# Substitutions in a minibinder against a HIT family hydrolase

The target is a protein of the histidine triad (HIT) family, annotated as a diadenosine tetraphosphate (Ap4A) or related hydrolase.

Target sequence, possibly a single domain: MKSGGDSRCPFCQDMPWALHNELGFAVYDRTPVNPGHLLLIPFRHVADWFDCTPQEHQALLELAAQGRALLLREHRPDGFNLGVNCGRAAGQSIFHVHLHLIPRYDGDMAEPLGGVRGVIPARQKY

Starting minibinder, 76 residues: SEKEEQARFYLKFFKNMKKVFEERLKKGRANPRKQFEKVEHIYDWLKKKGLLEFFSEEDLKFVEDFLRELEERIKR

This is the structural model for those sequences.
């Protein structure tokens, strides 16, 4: 049940979710980084991750664990990146919280060491 | 179509995996068995979902040739 939905927000519409719980849902990203890329999204329209309630944070992390289990069964990834873009400077383009669960596969890039440091590509390596 | 877009995404994924595999081969760090397992599983998943029919004959040959190459290297 959504609270205070925004009719113009794509995440406030009926989404073909793969998973859900009381406070959020998981949907496959339409422009995935890798096979099985999930977005974990609270039902409530809240723009900033840091404005989620503690219960919403917990619900999204539970979805991440469930999403990991689903993806391991379907795609057998070798790892995951978990991340959220908070603010336009960090690349947020839809102002409804969405936590990225990105499956990773051995061989999906030449030098993966550094992980999320790669948000600034020149700084990915230590 | 949406399925054609998905097929193009997966083709790019396979092409990138082959490129990375070749780079690792040059550096003596390739693992053909691990790479085969990842590529084969995703290929089989696409087959199960009916998405391989949206690949051209040339694109299917690319992926199948990559699998065959990996398999030959495992035998060595």
């Amino acid at each position: 049940m959504k609270s205070g939905g925004d009719s113009r927000c794509p995440f406030c519409q009926d989404m073909p979710w793969a998973l859900h719980n009381e406070l959020g849902f998981a949907v496959y990203d339409r422009t995935p980084v890798n096979p099985g890329h999930l977005l974990l999204i609270p039902f409530r329209h809240v723009a900033d991750w840091f404005d989620c309630t503690p219960q919403e944070h917990q619900a999204l992390l539970e979805l991440a664990a469930q999403g990991r289990a689903l993806l391991l069964r379907e795609h057998r990834p070798d790892g995951f990146n978990l991340g959220v873009n908070c603010g336009r400077a960090a690349g947020q383009s839809i102002f409804h919280v969405h936590l990225h669960l990105i499956p990773r596969y051995d061989g999906d890039m030449a030098e993966p060491l550094g992980g999320v440091r790669g948000v600034i590509p020149a700084r990915q390596k230590y | 179509s949406e399925k054609e877009e998905q097929a193009r995404f997966y083709l790019k994924f396979f092409k990138n995996m082959k490129k990375v595999f070749e780079e690792r081969l040059k550096k003596g760090r390739a693992n053909p068995r691990k790479q085969f397992e990842k590529v084969e599983h995703i290929y089989d998943w696409l087959k199960k979902k009916g998405l391989l029919e949206f690949f051209s004959e040339e694109d299917l040959k690319f992926v199948e040739d990559f699998l065959r190459e990996l398999e030959e290297r495992i035998k060595r």

The site consists mostly of loops and spans target residues R30–P35, E74–D78 and Y105–E111. Helix 1 of the binder lies across the first and last of these segments, while helix 2 meets E74–D78, Y105 and D106 of the target. All structures and outcomes here are computed predictions, and none comes from an experiment.

Substitutions always refer to the binder. Each mutant is built from and compared with the baseline, the best design up to that point.

## Y10A

Y10A appears inconsequential for predicted binding. Removing this helix 1 ring ends its contact with target P35, and binder F9 shifts toward target T31. New contacts from binder F13 and M17 may compensate. The starting design remains the baseline.

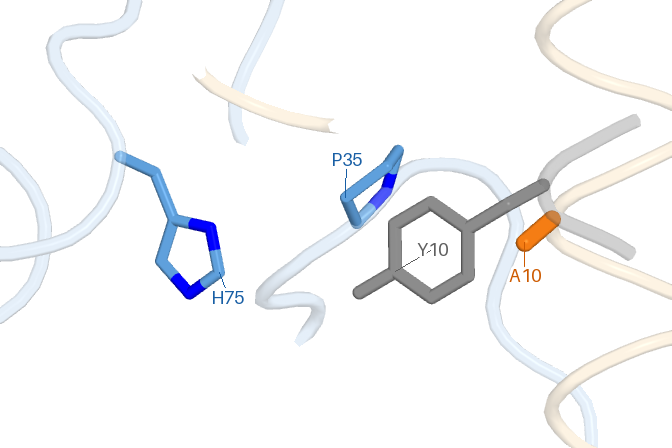
Y10A with target P35 and H75, showing the old side chain in gray, the new in orange and target residues in blue. Throughout, dashed lines are the polar contacts of just the one model drawn; the description keeps to bonds found in a majority of the models.

## F13L+E23Y+R24P+K38R

The likely effect of F13L+E23Y+R24P+K38R is that predicted binding gets much weaker. Binder F13 originally rests against target P35 and Y105, and binder R24 hydrogen-bonds to the target M109 backbone, but the mutant cannot be placed reliably. Proline may disrupt helix 1, although its effect is not isolated. The set is discarded.

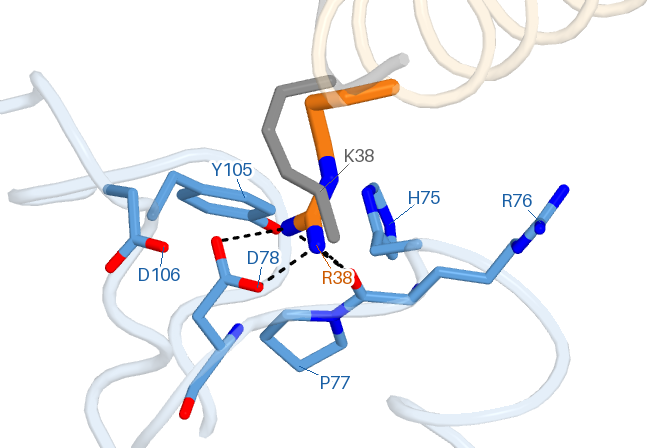
K38R with target H75–D78, Y105 and D106.

## F9K+V20L+R24H+W45T

For F9K+V20L+R24H+W45T, the computed call is much worse. In the baseline, binder F9 covers target P32–P35, binder V20 sits against target G107, M109 and A110, and binder W45 meets target H75. Changing these nonpolar side chains together plausibly spoils the fit, and no dependable bound arrangement emerges. The baseline stands.

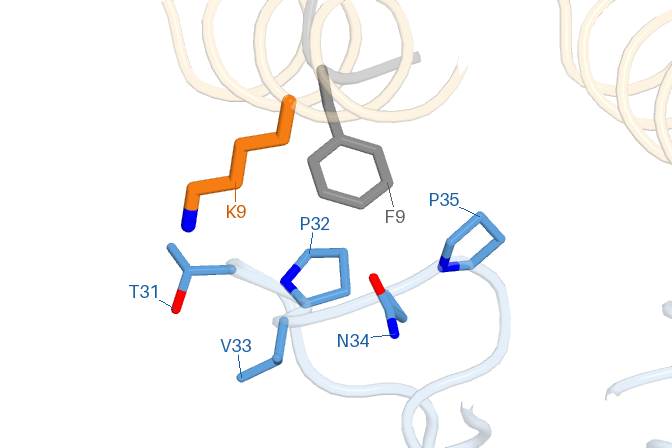
F9K beside target T31–P35.

## Q35I

Once Q35I is in the sequence, affinity is predicted to be higher. This helix 2 position gives up a hydrogen bond to the target D106 backbone, and isoleucine only grazes D106 and G107. Binder M17 gains contact with target D108, but the contacts do not clearly explain the improvement. Q35I enters the baseline.

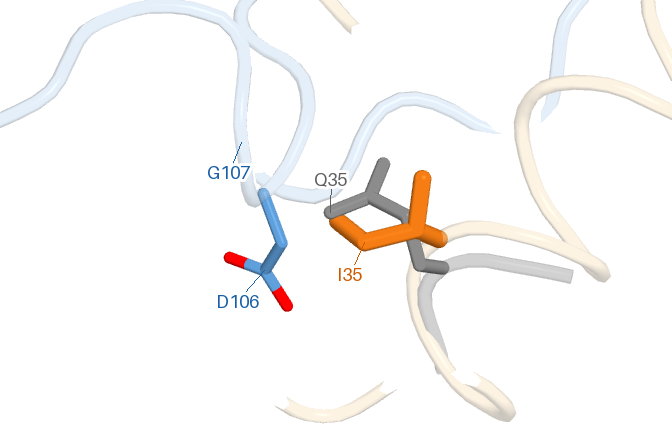
Q35I near target D106 and G107.

## Y10V+R24W+H41K+W45H

If the binder carries Y10V+R24W+H41K+W45H, it is expected to bind less strongly. In helix 1, V10 loses target P35, and W24 keeps the backbone hydrogen bond to target A110 but not to M109. In helix 2, the bond to the target E74 backbone passes from position 41 to H45. No single substitution can be blamed, and none is kept.

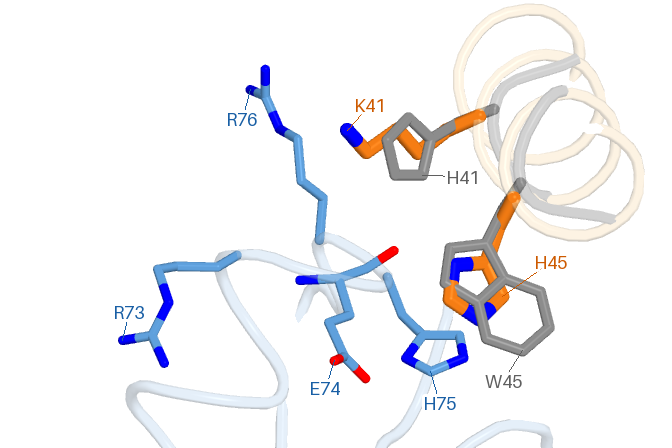
H41K+W45H along target R73–R76.

## M17L

M17L appears detrimental to modelled binding. Methionine on helix 1 reaches target G107 and D108, whereas the shorter, branched leucine reaches only G107. The salt bridge from binder K27 to target E111 also disappears. These losses may outweigh a new bridge from binder K34 to target D106, and the baseline is unchanged.

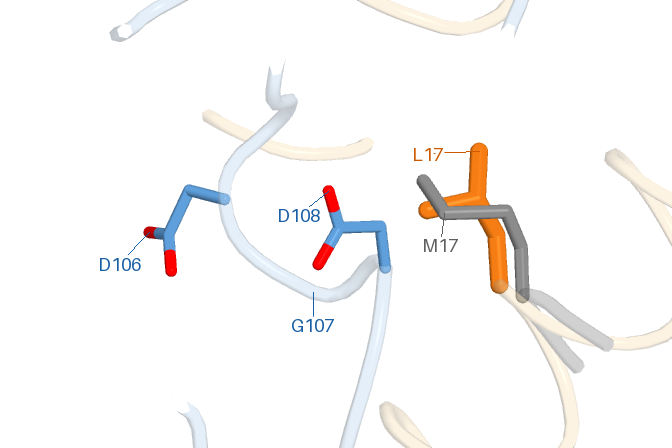
M17L beside target D106–D108.

## I42M

The predicted effect of I42M is that binding gets much weaker. Isoleucine on helix 2 touches target Y105, and methionine extends to P35 and H75 as well, while binder M17 loses target D108. These contacts do not account for so large a decline. The mutant is dropped.

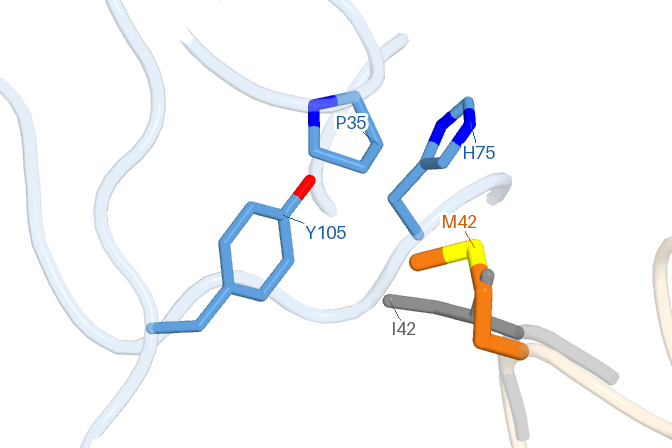
I42M among target P35, H75 and Y105.

## F13E+W45K

For F13E+W45K, the prediction is much worse, with no well-defined complex. The original rings lie against target P35 and Y105 (from helix 1) and E74 and H75 (from helix 2). Charged side chains probably replace this packing poorly, though the two effects cannot be separated. Both rings stay.

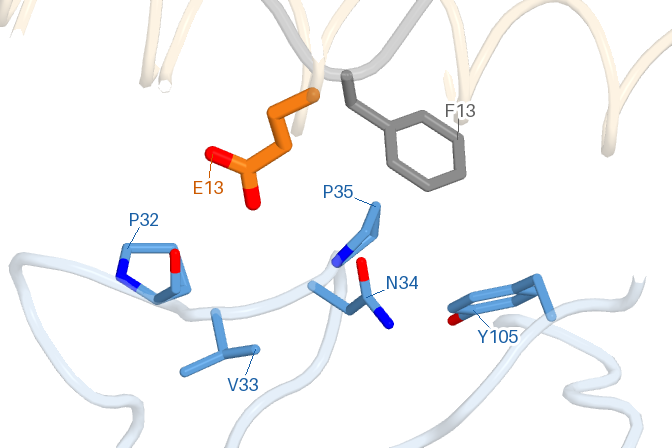
F13E with target P32–P35 and Y105.

## F9R+I35L

With F9R+I35L in the sequence, computed affinity is lower. Binder R9 touches target T31 and P32 in place of the P32–P35 stretch, and binder L35 loses the faint contact with target D106 and G107. Binder R24 and K27 also lose their polar links to target M109–E111, suggesting that helix 1 sits less well. Neither substitution is retained.

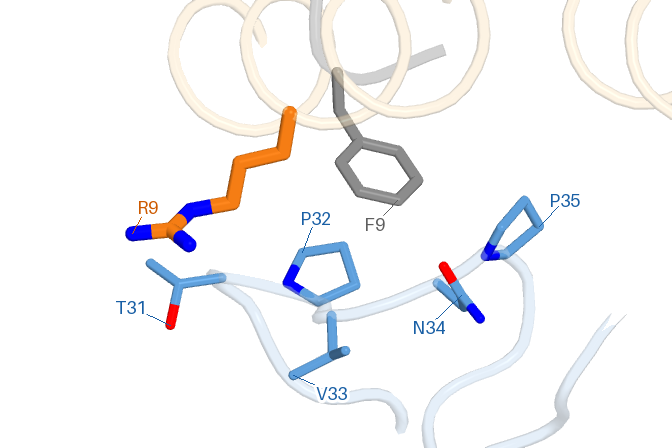
F9R beside target T31–P35.

## F13W+K27H

If edited by F13W+K27H, the binder is predicted to bind about as strongly. Tryptophan preserves the aromatic contact with target P35 and Y105 and adds a hydrogen bond to N34. Further along helix 1, histidine forfeits the salt bridge to target E111. Gain and loss may cancel, and the baseline stands.

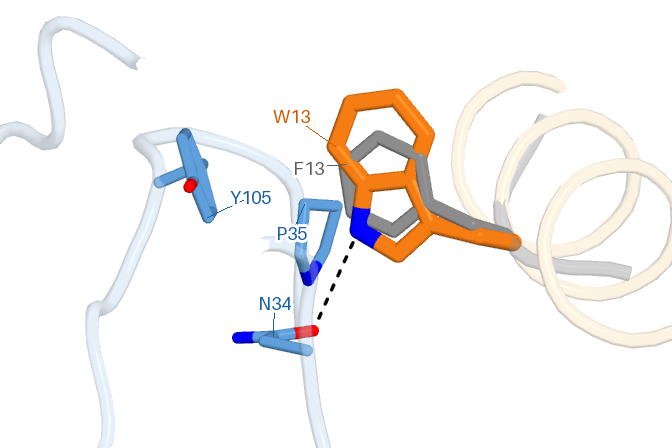
F13W with target N34, P35 and Y105.

## E5N+R24L

E5N+R24L appears beneficial to predicted binding. Binder position 5 has no lasting contact with the target in either form. On the same helix, L24 trades backbone hydrogen bonds to target M109 and A110 for nonpolar contact with A110, against which binder E23 also settles. Leucine may suit this small hydrophobic surface, but E5N could contribute too. Both join the baseline.

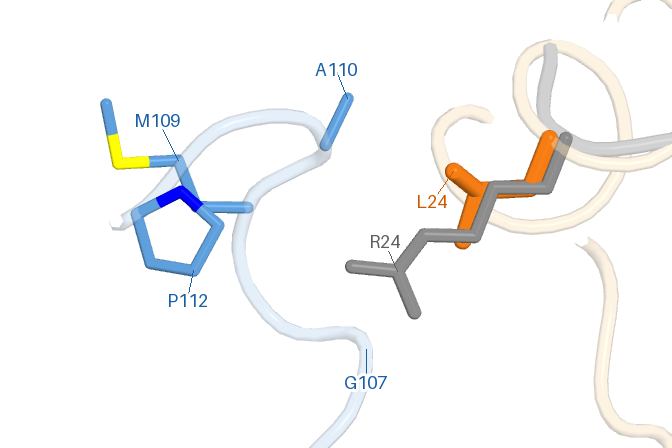
R24L with target G107, M109, A110 and P112.

## F9I+K38R

The expected effect of F9I+K38R is that binding gets neither stronger nor weaker. Binder I9 retains only P32 of the target P32–P35 stretch, while binder Y10 gains target H75. On helix 2, R38 keeps the salt bridge to target D78 but loses the backbone hydrogen bond to R76 and lies near that residue's positive charge. The pair is not adopted.

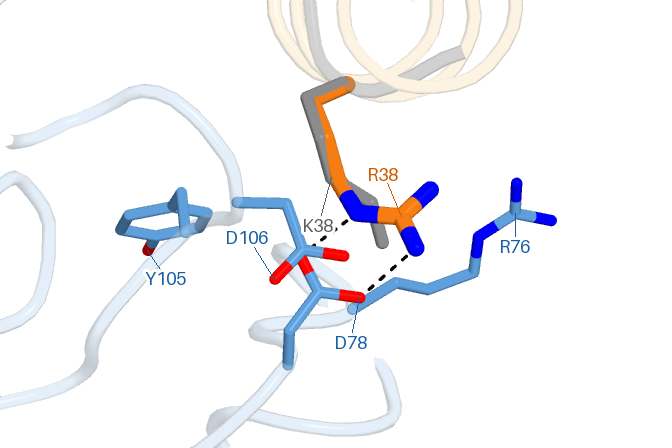
K38R with target R76, D78, Y105 and D106.

## F9S+M17R

For F9S+M17R, the modelled call is much worse. Serine touches only target P32, while arginine adds hydrogen bonds to the target D106 and G107 backbone. Since isoleucine at position 9 loses the same contacts without evident harm, the cost may lie in making either or both of these nonpolar positions polar. The mutant is discarded.

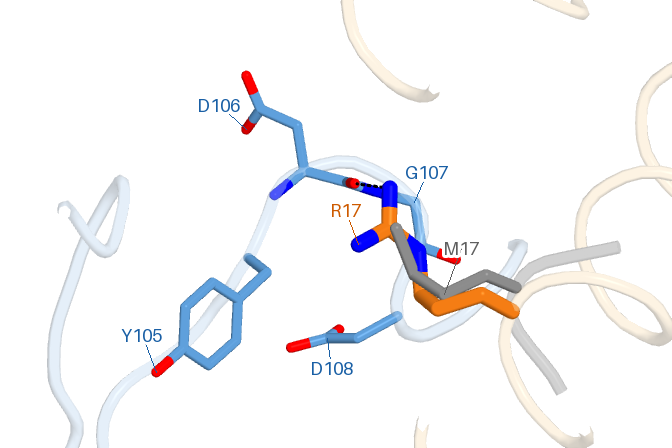
M17R against target Y105–D108.

## F9I+E23I

Once F9I+E23I is present, predicted affinity is essentially unchanged. Binder I9 again contacts only target P32 as binder Y10 picks up target H75, and binder I23 merely brushes target A110, where glutamate lay closer. Both helix 1 positions seem to tolerate isoleucine. The baseline stays.

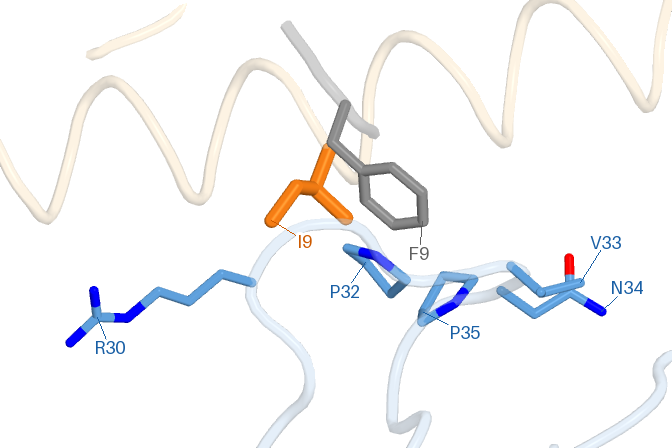
F9I with target R30 and P32–P35.

## E23R

If the binder carries E23R, it is expected to bind less strongly. Contact with target A110 fades, but that also happens with the tolerated isoleucine. Charge is a more plausible cause, since arginine adds a positive group close in sequence to binder K27 and R29. Glutamate is retained.

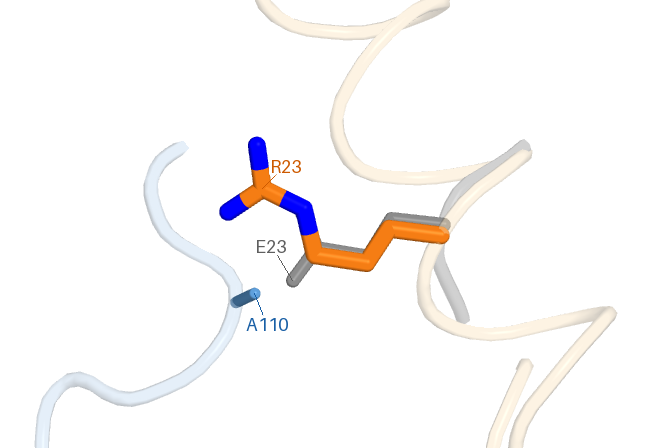
E23R beside target A110.

## F9I+M17L+K38R+I42M

F9I+M17L+K38R+I42M appears beneficial to computed binding. Binder M42 reaches beyond target Y105 to P35 and H75. Binder R38 hydrogen-bonds to the backbone of target H75 as well as R76 and keeps the D78 salt bridge. On helix 1, contacts narrow to target P32 and P35 for I9, and to G107 for L17.

M17L and I42M each fare worse alone on an earlier baseline, and F9I+K38R is neutral, so the gain probably depends on these side chains fitting together. All four are carried forward.

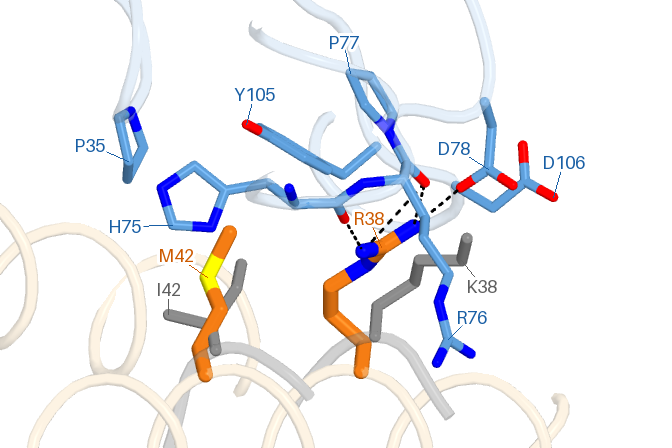
K38R+I42M with target P35, H75–D78, Y105 and D106.

## E23I+E37D

The predicted effect of E23I+E37D is that binding stays about the same. Isoleucine loosens the contact with target A110, and position 37 on helix 2 engages the target with neither acidic side chain. Both positions seem peripheral, and neither substitution is kept.

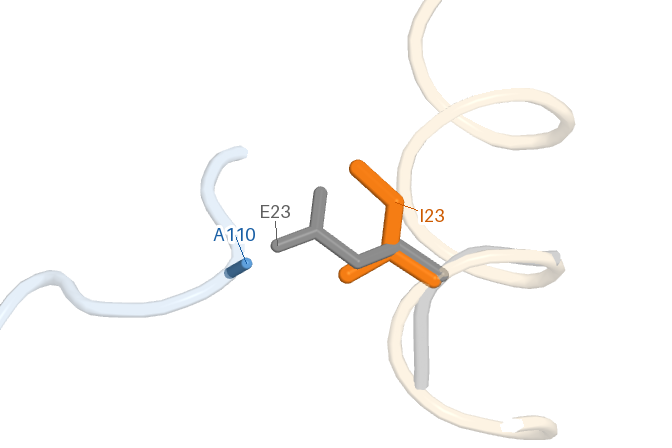
E23I beside target A110.

## The resulting design and what the predictions favor

The best design overall carries E5N+F9I+M17L+R24L+Q35I+K38R+I42M. It is predicted to bind far better than the starting design, and its interface is modelled with confidence.

Final sequence: SEKENQARIYLKFFKNLKKVFEELLKKGRANPRKIFERVEHMYDWLKKKGLLEFFSEEDLKFVEDFLRELEERIKR

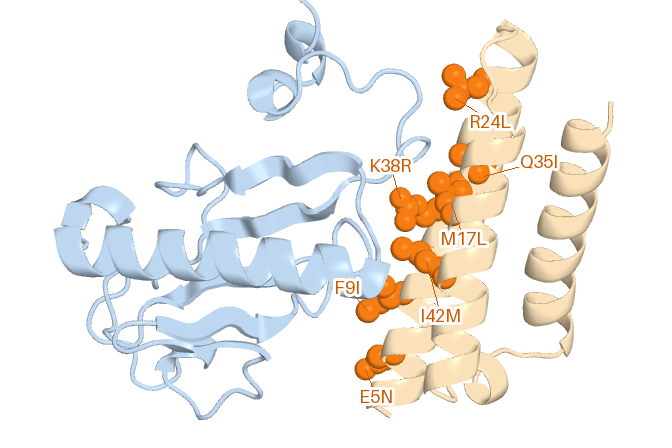
The final complex, with the target in pale blue, the binder in pale orange and side chains that differ from the start as orange spheres.

The predictions favor a nonpolar center over target P35, H75 and Y105. The binder supplies it with an aromatic ring at 13, phenylalanine or isoleucine at 9, tryptophan at 45, and isoleucine or methionine at 42. Along target G107–A110, moderately sized hydrophobic side chains are favored at binder positions 17, 20 and 24, with isoleucine nearby at 35. L17 and M42 are favored only in the combination that includes I9 and R38.

Polar contacts surround this center. A positive side chain at binder position 38 pairs with target D78, and binder N16 and H41 hydrogen-bond to the backbone of target D108 and E74, respectively. Binder K27 and R29 meet target E111, while binder K34 meets target D78 and D106.

The predictions disfavor arginine at binder position 23. On the less certain evidence of combined substitutions, they also disfavor proline within helix 1 and charged or small polar side chains at 9, 13, 17 and 45, even where these add hydrogen bonds.